# Side-chain swaps in a nanobody against a helix-turn-helix regulator

The target was a helix-turn-helix transcriptional regulator from Alphaproteobacteria.

Target sequence: MPKVADTSEHERDLGKLGDAIRARRQALKVSQEALADAAGINRTHMGEVERGKRNISFMSIVKIATAMDAKASDIIAEAGL

Starting nanobody, numbered sequentially: EVQLLESGGGLVQPGGSLRLSCAASGFTFSDVFMSWVRQAPGKGPEWVSGINTQEGKTYYADSVKGRFTISRDNSKNTLYLQMNSLRAEDTAVYYCARGGILGVTHGKGYRGQGTLVTVSS

In silico complex, binder last:
């Protein structure tokens, strides 16, 4: 039997993380493509991350945070996670 | 020791042009994503432009697109920002930054002392 509730919570958390990343990027006025390149992340993946559509690895969170002069822990906290 | 030394700022009239330079030393310049960041009085830092390592792909904030051109000369370890059609809102201290968007990583991020650009009648 499929477990729909677990999938919904997973998608909600990814959305919170994506929102926190997007908020910081927008405050810096940096394009998604520039942030992806600075962080060493695939440009398509960057867009998916911000929309909460990609289960991002911890190391990718660190790379994105570092590119924005932030700690991964700060971004996670801002996401409410 | 990493050093970034910005120059080329000054006072110009609206519509004018300036070329900023940033002399880099103490790291392998060609391996590092480089940015220009500006900070207007009383405001937080704002990313202006960035340039990738070897391919030289360039990126611009919407506010400067079409007016500013970032470039790098890896043989001279120098980053440039050509600023055309300057506006009053471009008034800021401009910093050269390495290693990301703002160039700061836990006290090891590097921006120089900056060069002041004032756009005023």
């Amino acid at each position: 039997m499929p477990k729909v509730a677990d999938t919904s919570e997973h998608e909600r958390d990814l959305g919170k993380l994506g929102d926190a990343i997007r908020a910081r990027r927008q405050a810096l006025k940096v394009s998604q493509e520039a942030l992806a390149d600075a962080a060493g992340i695939n440009r398509t993946h960057m867009g998916e991350v911000e929309r909460g559509k990609r289960n991002i690895s911890f190391m990718s969170i660190v790379k994105i945070a570092t590119a924005m002069d932030a700690k991964a822990s700060d971004i996670i906290a801002e996401a409410g996670l | 020791e990493v050093q970034l030394l910005e120059s080329g700022g000054g006072l110009v009239q609206p519509g004018g042009s300036l070329r900023l330079s940033c002399a880099a030393s103490g790291f392998t310049f060609s391996d590092v994503f480089m940015s220009w960041v500006r900070q207007a009085p009383g405001k937080g830092p704002e990313w202006v432009s960035g340039i990738n390592t070897q391919e030289g792909k360039t990126y611009y904030a919407d506010s400067v697109k079409g007016r500013f051109t970032i470039s790098r000369d890896n043989s001279k370890n120098t980053l440039y920002l050509q600023m055309n059609s300057l506006r009053a809102e471009d008034t800021a201290v401009y910093y050269c930054a390495r290693g990301g968007i703002l160039g700061v990583t836990h006290g090891k991020g590097y921006r120089g002392q900056g060069t002041l650009v004032t756009v005023s009648s």

Binding was never measured; every structure and outcome here came from a computational prediction.

## Design 1: Phe33 to valine, Leu102 to lysine

The nanobody received valine in place of Phe33, which lay against target Asp37 and Ala38, and lysine in place of Leu102, which touched target Leu28 and Asp69. In a word, the prediction was worse, and by a lot. No reliable binding pose emerged. Either shrinking the CDR1 side chain or adding charge to CDR3 could have been responsible.

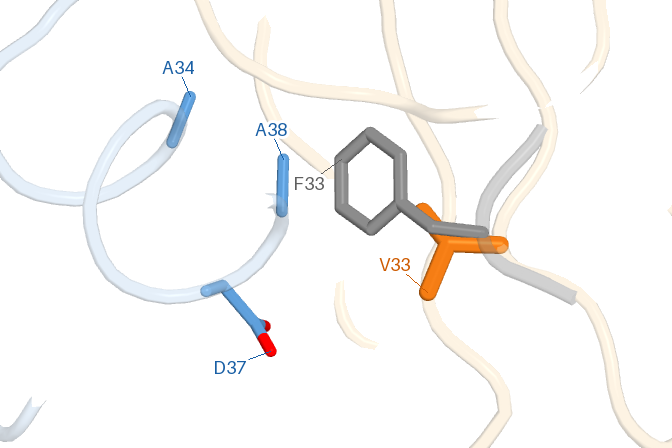
Valine (orange) in place of Phe33 (gray), with target Ala34, Asp37 and Ala38 (blue). These views use one predicted model apiece and draw its polar contacts as dashes; the text counts only contacts that most of the models share.

## Design 2: Phe33 to methionine, Val104 to tyrosine

Methionine in place of Phe33 came with tyrosine in place of Val104, a CDR3 neighbour of target Asp69. The model suggested that the pair severely hindered recognition, leaving the nanobody's placement uncertain. Flexible methionine may have been a poor substitute for a flat ring, though tyrosine's bulk was also suspect.

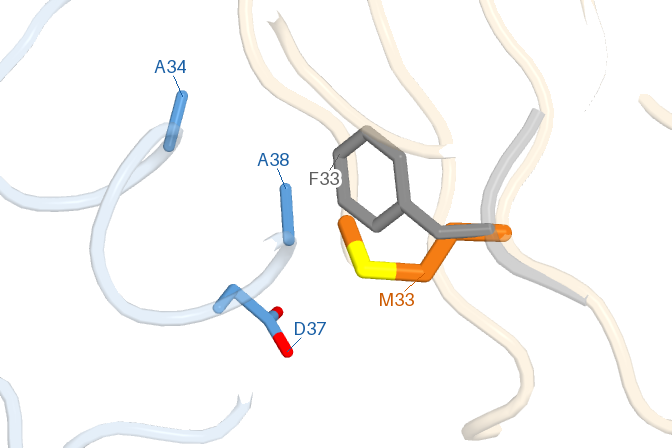
Methionine in place of Phe33, near target Asp37 and Ala38.

## Design 3: Phe33 to tyrosine, Tyr59 to tryptophan

This design put tyrosine in place of Phe33 and tryptophan in place of Tyr59. In CDR2, Tyr59 rested on the target helix at Glu33, Ala34 and Asp37, hydrogen bonding to the last. The model indicated a much weaker interface, with no dependable pose. Both swaps enlarged an aromatic side chain, so space may have been limiting.

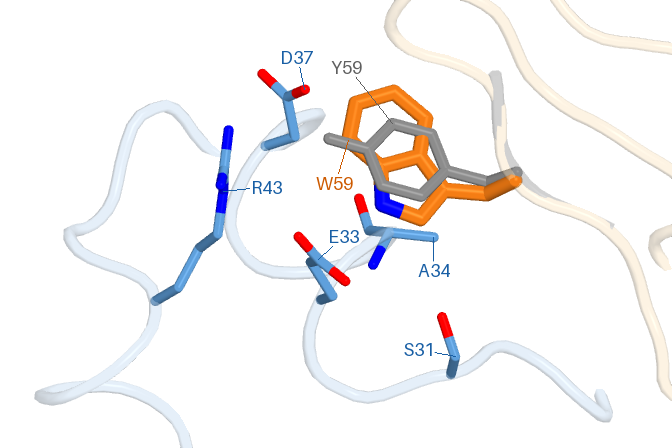
Tryptophan in place of Tyr59, with target Glu33, Ala34 and Asp37.

## Design 4: Tyr59 to lysine, Ile101 to leucine

Lysine in place of Tyr59 accompanied leucine in place of Ile101, a CDR3 residue nestled against target Val30, Ala38 and Ala67. This variant was predicted to perform far worse than the starting design and could not be placed reliably. Losing the tyrosine ring was the larger chemical change, making it the likelier cause.

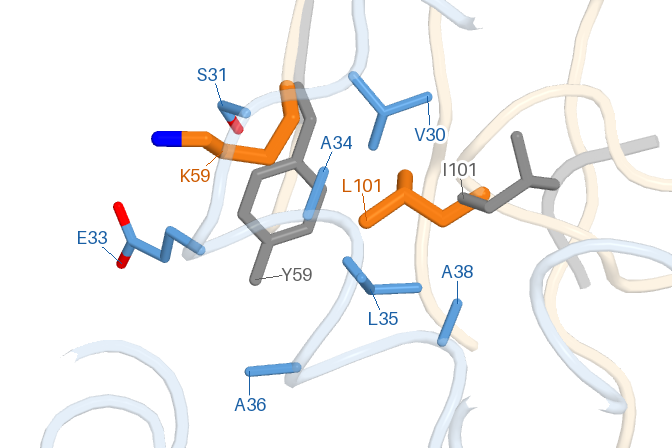
Lysine in place of Tyr59 and leucine in place of Ile101, with target Val30, Glu33, Ala34 and Ala38.

## Design 5: Tyr59 to isoleucine, Gly100 to isoleucine

Isoleucine went in place of both Tyr59 and Gly100, which grazed target Ala67 from CDR3. Put briefly, the computed result was far worse. No convincing complex formed. Isoleucine could not supply tyrosine's hydrogen bond, and it may also have crowded the loop at position 100.

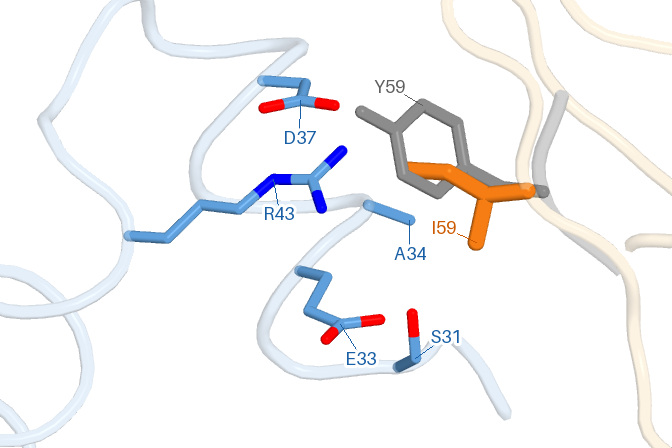
Isoleucine in place of Tyr59, with target Glu33, Ala34 and Asp37.

## Design 6: Asn52 to serine, Val104 to leucine

Serine went in place of Asn52, a CDR2 residue that touched and hydrogen bonded to target Asp37, and leucine in place of Val104, beside target Asp69. The model suggested enhanced recognition, and this became the best design so far. The smaller serine kept the hydrogen bond, while leucine only brushed Asp69. These contacts did not explain the gain.

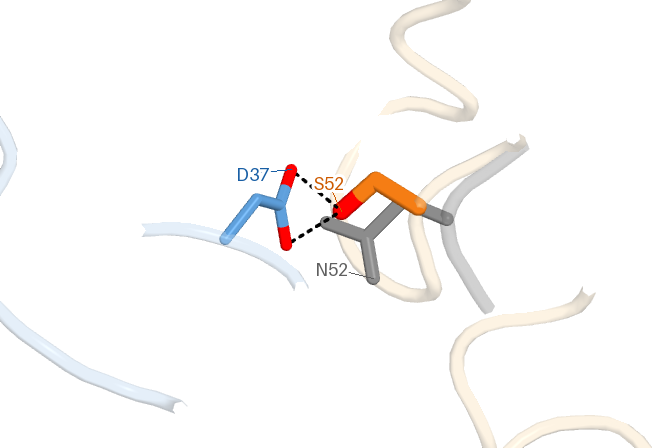
Serine in place of Asn52, beside target Asp37.

## Design 7: Tyr59 to isoleucine, Ile101 to leucine

Isoleucine went in place of Tyr59, now hydrogen bonded to target Asp37 and Arg43, and leucine in place of Ile101, which met target Val30, Leu35 and Ala38. According to the model, the interface weakened greatly, and the pose was unresolved. As in design 5, losing tyrosine's ring and hydroxyl was a plausible reason.

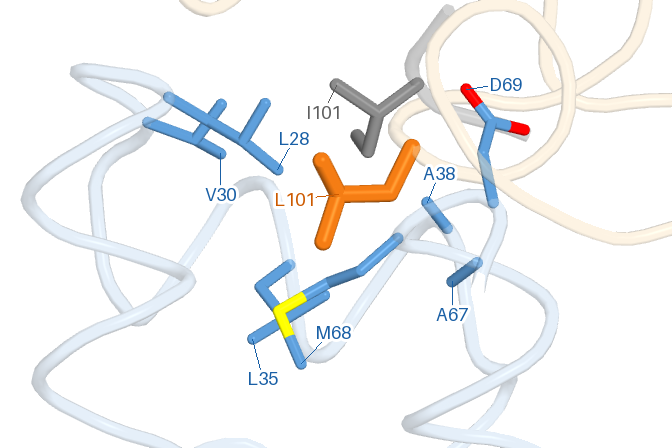
Leucine in place of Ile101, among target Val30, Leu35, Ala38 and Ala67.

## Design 8: Leu104 to glutamine, Lys108 to glutamate

CDR3 received glutamine in place of Leu104, which skimmed target Asp69, and glutamate in place of Lys108, which had no consistent partner. The variant was predicted to perform on par with the best design so far and was not kept. Glutamine also skimmed Asp69, and glutamate found no partner. Such peripheral positions probably had room for different chemistry.

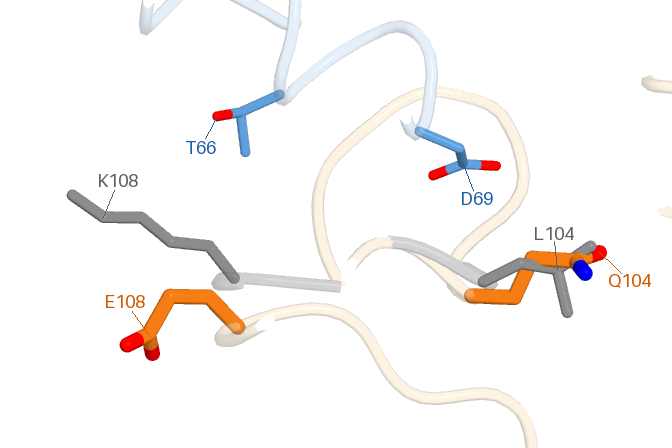
Glutamine in place of Leu104 and glutamate in place of Lys108, with target Thr66 and Asp69.

## Design 9: Phe33 to isoleucine, Lys108 to leucine

Isoleucine went in place of Phe33, still against target Asp37 and Ala38, and leucine in place of the unengaged Lys108. The predicted verdict, in short, was much worse. There was no trustworthy pose. Since position 108 had just tolerated a charge reversal, suspicion fell on the missing ring.

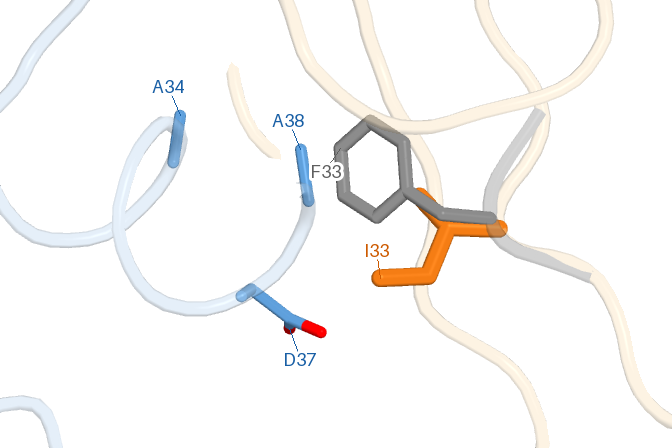
Isoleucine in place of Phe33, near target Asp37 and Ala38.

## Design 10: Phe33 to histidine, Thr105 to isoleucine

Histidine in place of Phe33 was paired with isoleucine in place of Thr105, a CDR3 residue whose backbone hydrogen bonded to target Asp69. The model suggested sharply poorer recognition.

The nanobody shifted, bringing His33 onto target Thr66 and leaving Ile105 without a lasting contact. Framework Trp47 gave up target Val30 and Ala34 to the nanobody's Leu102, and Ser52 lost its bond to target Asp37. A smaller, more polar ring may have failed to hold the original arrangement, although neither swap was tested alone.

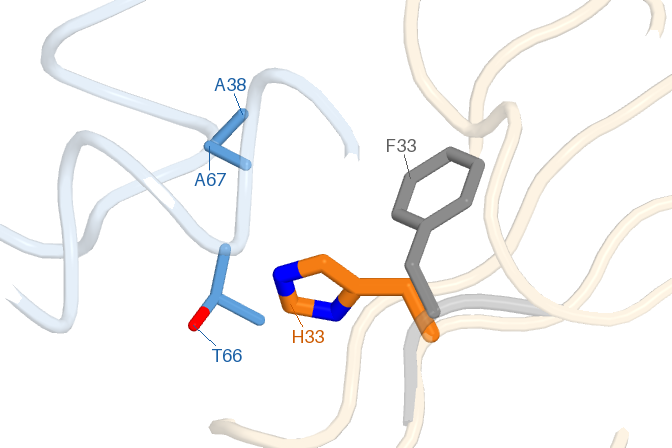
Histidine in place of Phe33, with target Ala38, Thr66 and Ala67.

## Design 11: Lys57 to arginine, Thr105 to serine

Arginine went in place of Lys57, which formed a salt bridge from CDR2 to target Glu33, and serine in place of Thr105, beside target Asp69. The model indicated a stronger interface, and both swaps were carried forward.

Arg57 bridged to target Asp37 instead and lay against target Arg43, as flat guanidinium groups can despite their like charges. Ser105 only grazed target Asp69, His106 gained contact with target Ala70, and Ser52 lost its hydrogen bond. Arginine's contacts may have outweighed the losses, but serine could have contributed too.

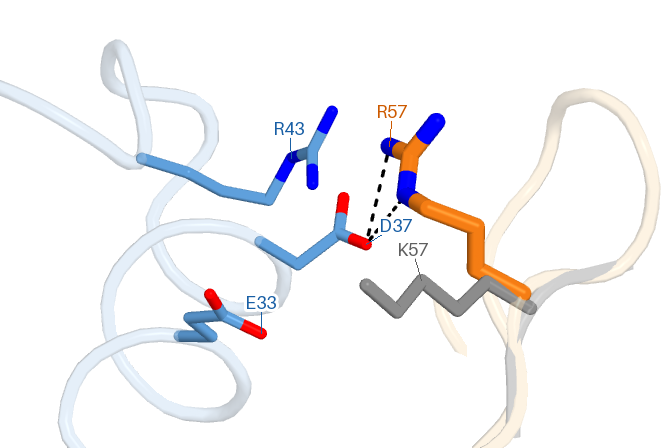
Arginine in place of Lys57, with target Glu33, Asp37 and Arg43.

## Design 12: Phe33 to leucine, Lys108 to tyrosine

Leucine in place of Phe33 came with tyrosine in place of Lys108, which now touched target Thr66. In the prediction, this variant fared far worse than the best design so far and found no settled pose. Hydrophobicity alone again seemed insufficient at position 33, though disturbing the Thr66 contact might also have mattered.

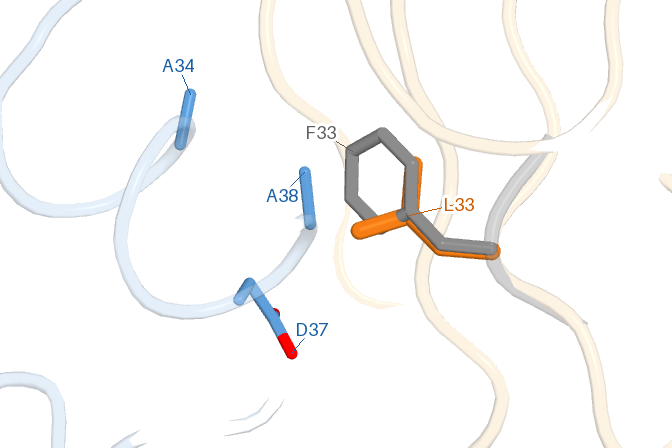
Leucine in place of Phe33, near target Asp37 and Ala38.

## Design 13: Leu102 to isoleucine, His106 to phenylalanine

CDR3 took isoleucine in place of Leu102, which touched target Leu28, and phenylalanine in place of His106, which lay along the target loop at Asp69, Ala70 and Lys71. Summed up, the prediction was far worse.

Ile102 still reached target Leu28, but Phe106 missed target Ala70. Arg57 lost its salt bridge, while framework Glu46 and Trp47 gained contacts with target Lys29 and Leu28, respectively. Altered branching or the loss of histidine's polarity may have changed how the nanobody sat.

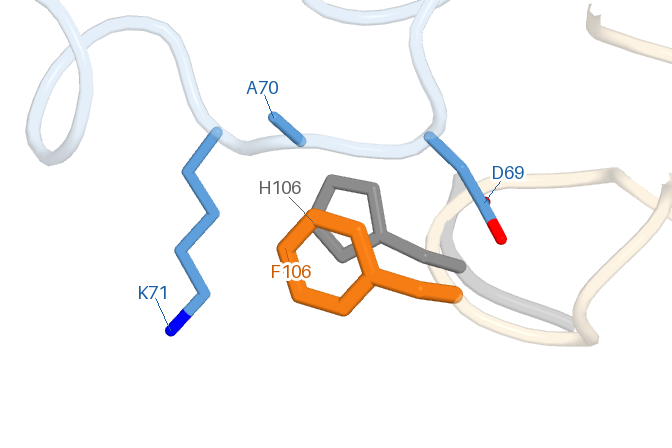
Phenylalanine in place of His106, along target Asp69, Ala70 and Lys71.

## Design 14: Tyr59 to arginine, Leu104 to isoleucine

Arginine went in place of Tyr59, still on target Glu33, Ala34 and Asp37, and isoleucine in place of Leu104, against target Asp69. The model suggested badly impaired recognition and offered no firm pose. Even beside acidic residues, positive charge apparently could not replace tyrosine's fit, assuming position 104 remained tolerant.

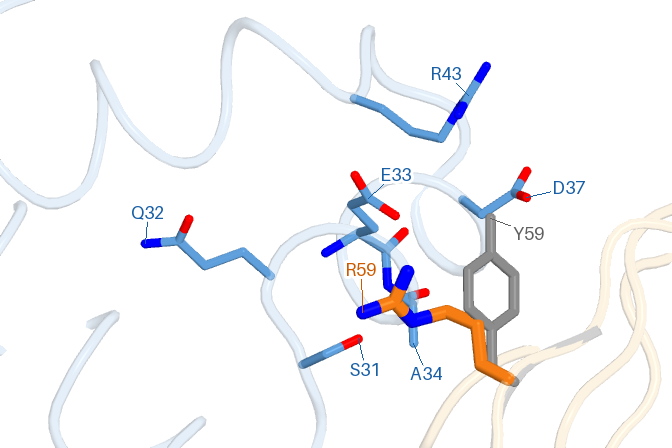
Arginine in place of Tyr59, with target Glu33, Asp37 and Arg43.

## Design 15: Gly100 to serine, Ile101 to leucine

Serine went in place of Gly100, which scarcely reached target Ala67, and leucine in place of Ile101, against target Val30, Ala38 and Ala67. The model reported a strengthened interface, making this the best design so far.

Ser100 pressed against target Ala67 and hydrogen bonded to target Asp69, a plausible source of the gain. Leu101 preserved isoleucine's contacts, including a backbone-to-backbone hydrogen bond with Ala67. Its acceptance here pointed to the Tyr59 swaps as the trouble in designs 4 and 7.

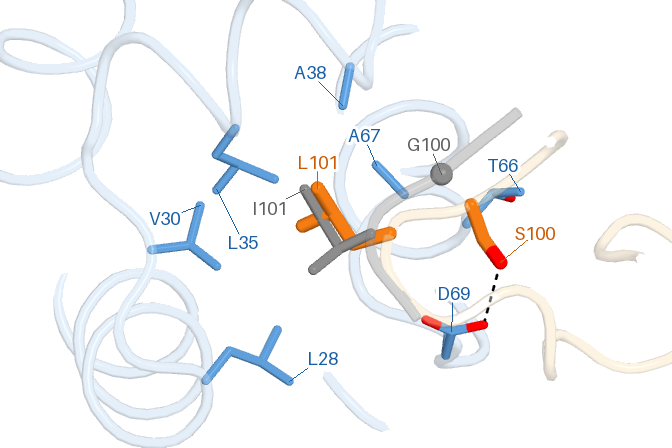
Serine in place of Gly100 and leucine in place of Ile101, with target Val30, Ala38, Ala67 and Asp69.

## Design 16: Phe33 to proline, Tyr59 to phenylalanine

Proline in place of Phe33 and phenylalanine in place of Tyr59 altered both aromatic residues touching target Asp37. Predicted performance fell far below the best design so far, with no credible pose. Phenylalanine lacked the hydrogen-bonding hydroxyl, but proline could have distorted CDR1, so the hydroxyl's own value stayed unknown.

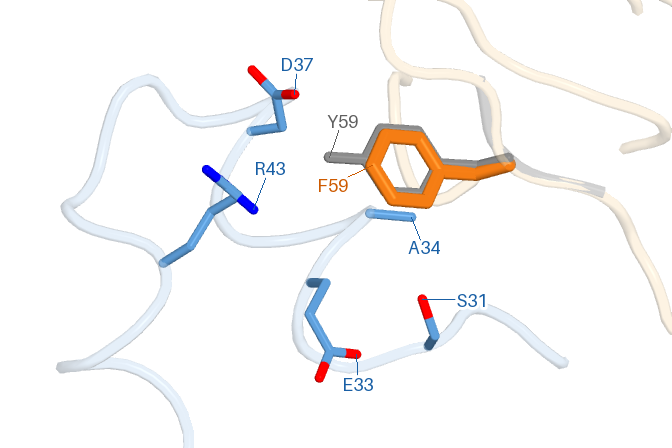
Phenylalanine in place of Tyr59, with target Glu33, Ala34 and Asp37.

## Design 17: Ser52 to asparagine, His106 to arginine

Asparagine went in place of Ser52, now only brushing target Asp37, and arginine in place of His106, against target Ala70 and Lys71. In a word, the prediction was neutral, and neither swap was kept. Asn52 touched and hydrogen bonded to target Asp37, while Arg106 disengaged and Ser105 stopped resting on target Asp69. Gains and losses may have cancelled.

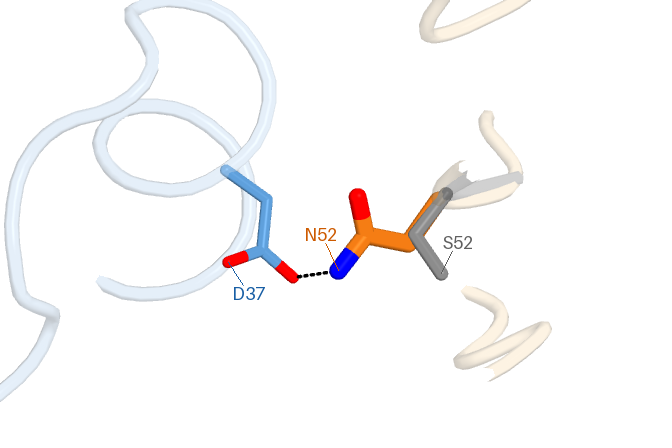
Asparagine in place of Ser52, beside target Asp37.

## Design 18: Ser100 to glycine, His106 to arginine

Glycine went in place of Ser100, which engaged target Ala67 and Asp69, again with arginine in place of His106. The model suggested hindered recognition, so both were dropped.

Gly100 barely reached the target, Arg106 again disengaged, and Ser105 lost its packing, although Leu101 gained a backbone hydrogen bond to target Asp69. Comparison with design 17 suggested that Ser100 was useful, though Asn52 might have masked a cost of arginine there.

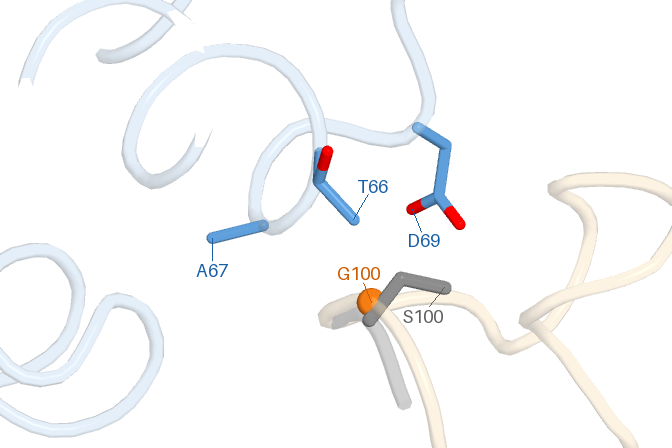
Glycine in place of Ser100, with target Thr66, Ala67 and Asp69.

## The resulting nanobody

Design 15 was the best overall, predicted to be far better than the start. It carried Ser52, Arg57, Ser100, Leu101, Leu104 and Ser105.

Final sequence: EVQLLESGGGLVQPGGSLRLSCAASGFTFSDVFMSWVRQAPGKGPEWVSGISTQEGRTYYADSVKGRFTISRDNSKNTLYLQMNSLRAEDTAVYYCARGSLLGLSHGKGYRGQGTLVTVSS

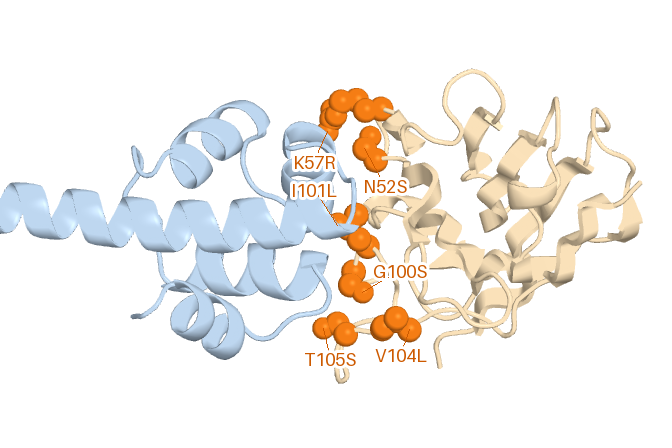
The final complex, with the target pale blue, the nanobody pale orange and the changed side chains as orange spheres.

## What this target wants from a binder

Along the target helix from Glu33 to Ala38, the predictions favored the nanobody's aromatic Phe33, Trp47 and Tyr59. Target Asp37 took a hydrogen bond from Tyr59 and a salt bridge from Arg57.

In CDR3, they favored aliphatic side chains at 101 and 102, with leucines covering target Leu28, Val30, Ala38 and Ala67. Target Asp69 was served by a small hydrogen-bond donor, Ser100, and by the backbone of nanobody residues 102, 104 and 105. His106 covered target Ala70 and Lys71. Nanobody positions 52, 104 and 108 appeared to allow some variety.

Above all, the predictions argued against replacing Phe33 or Tyr59: every design that changed either fared far worse, even with similar side chains. Combining Ile102 with Phe106 was also strongly disfavored. Because swaps always came in pairs, each preference at a single position remained an inference.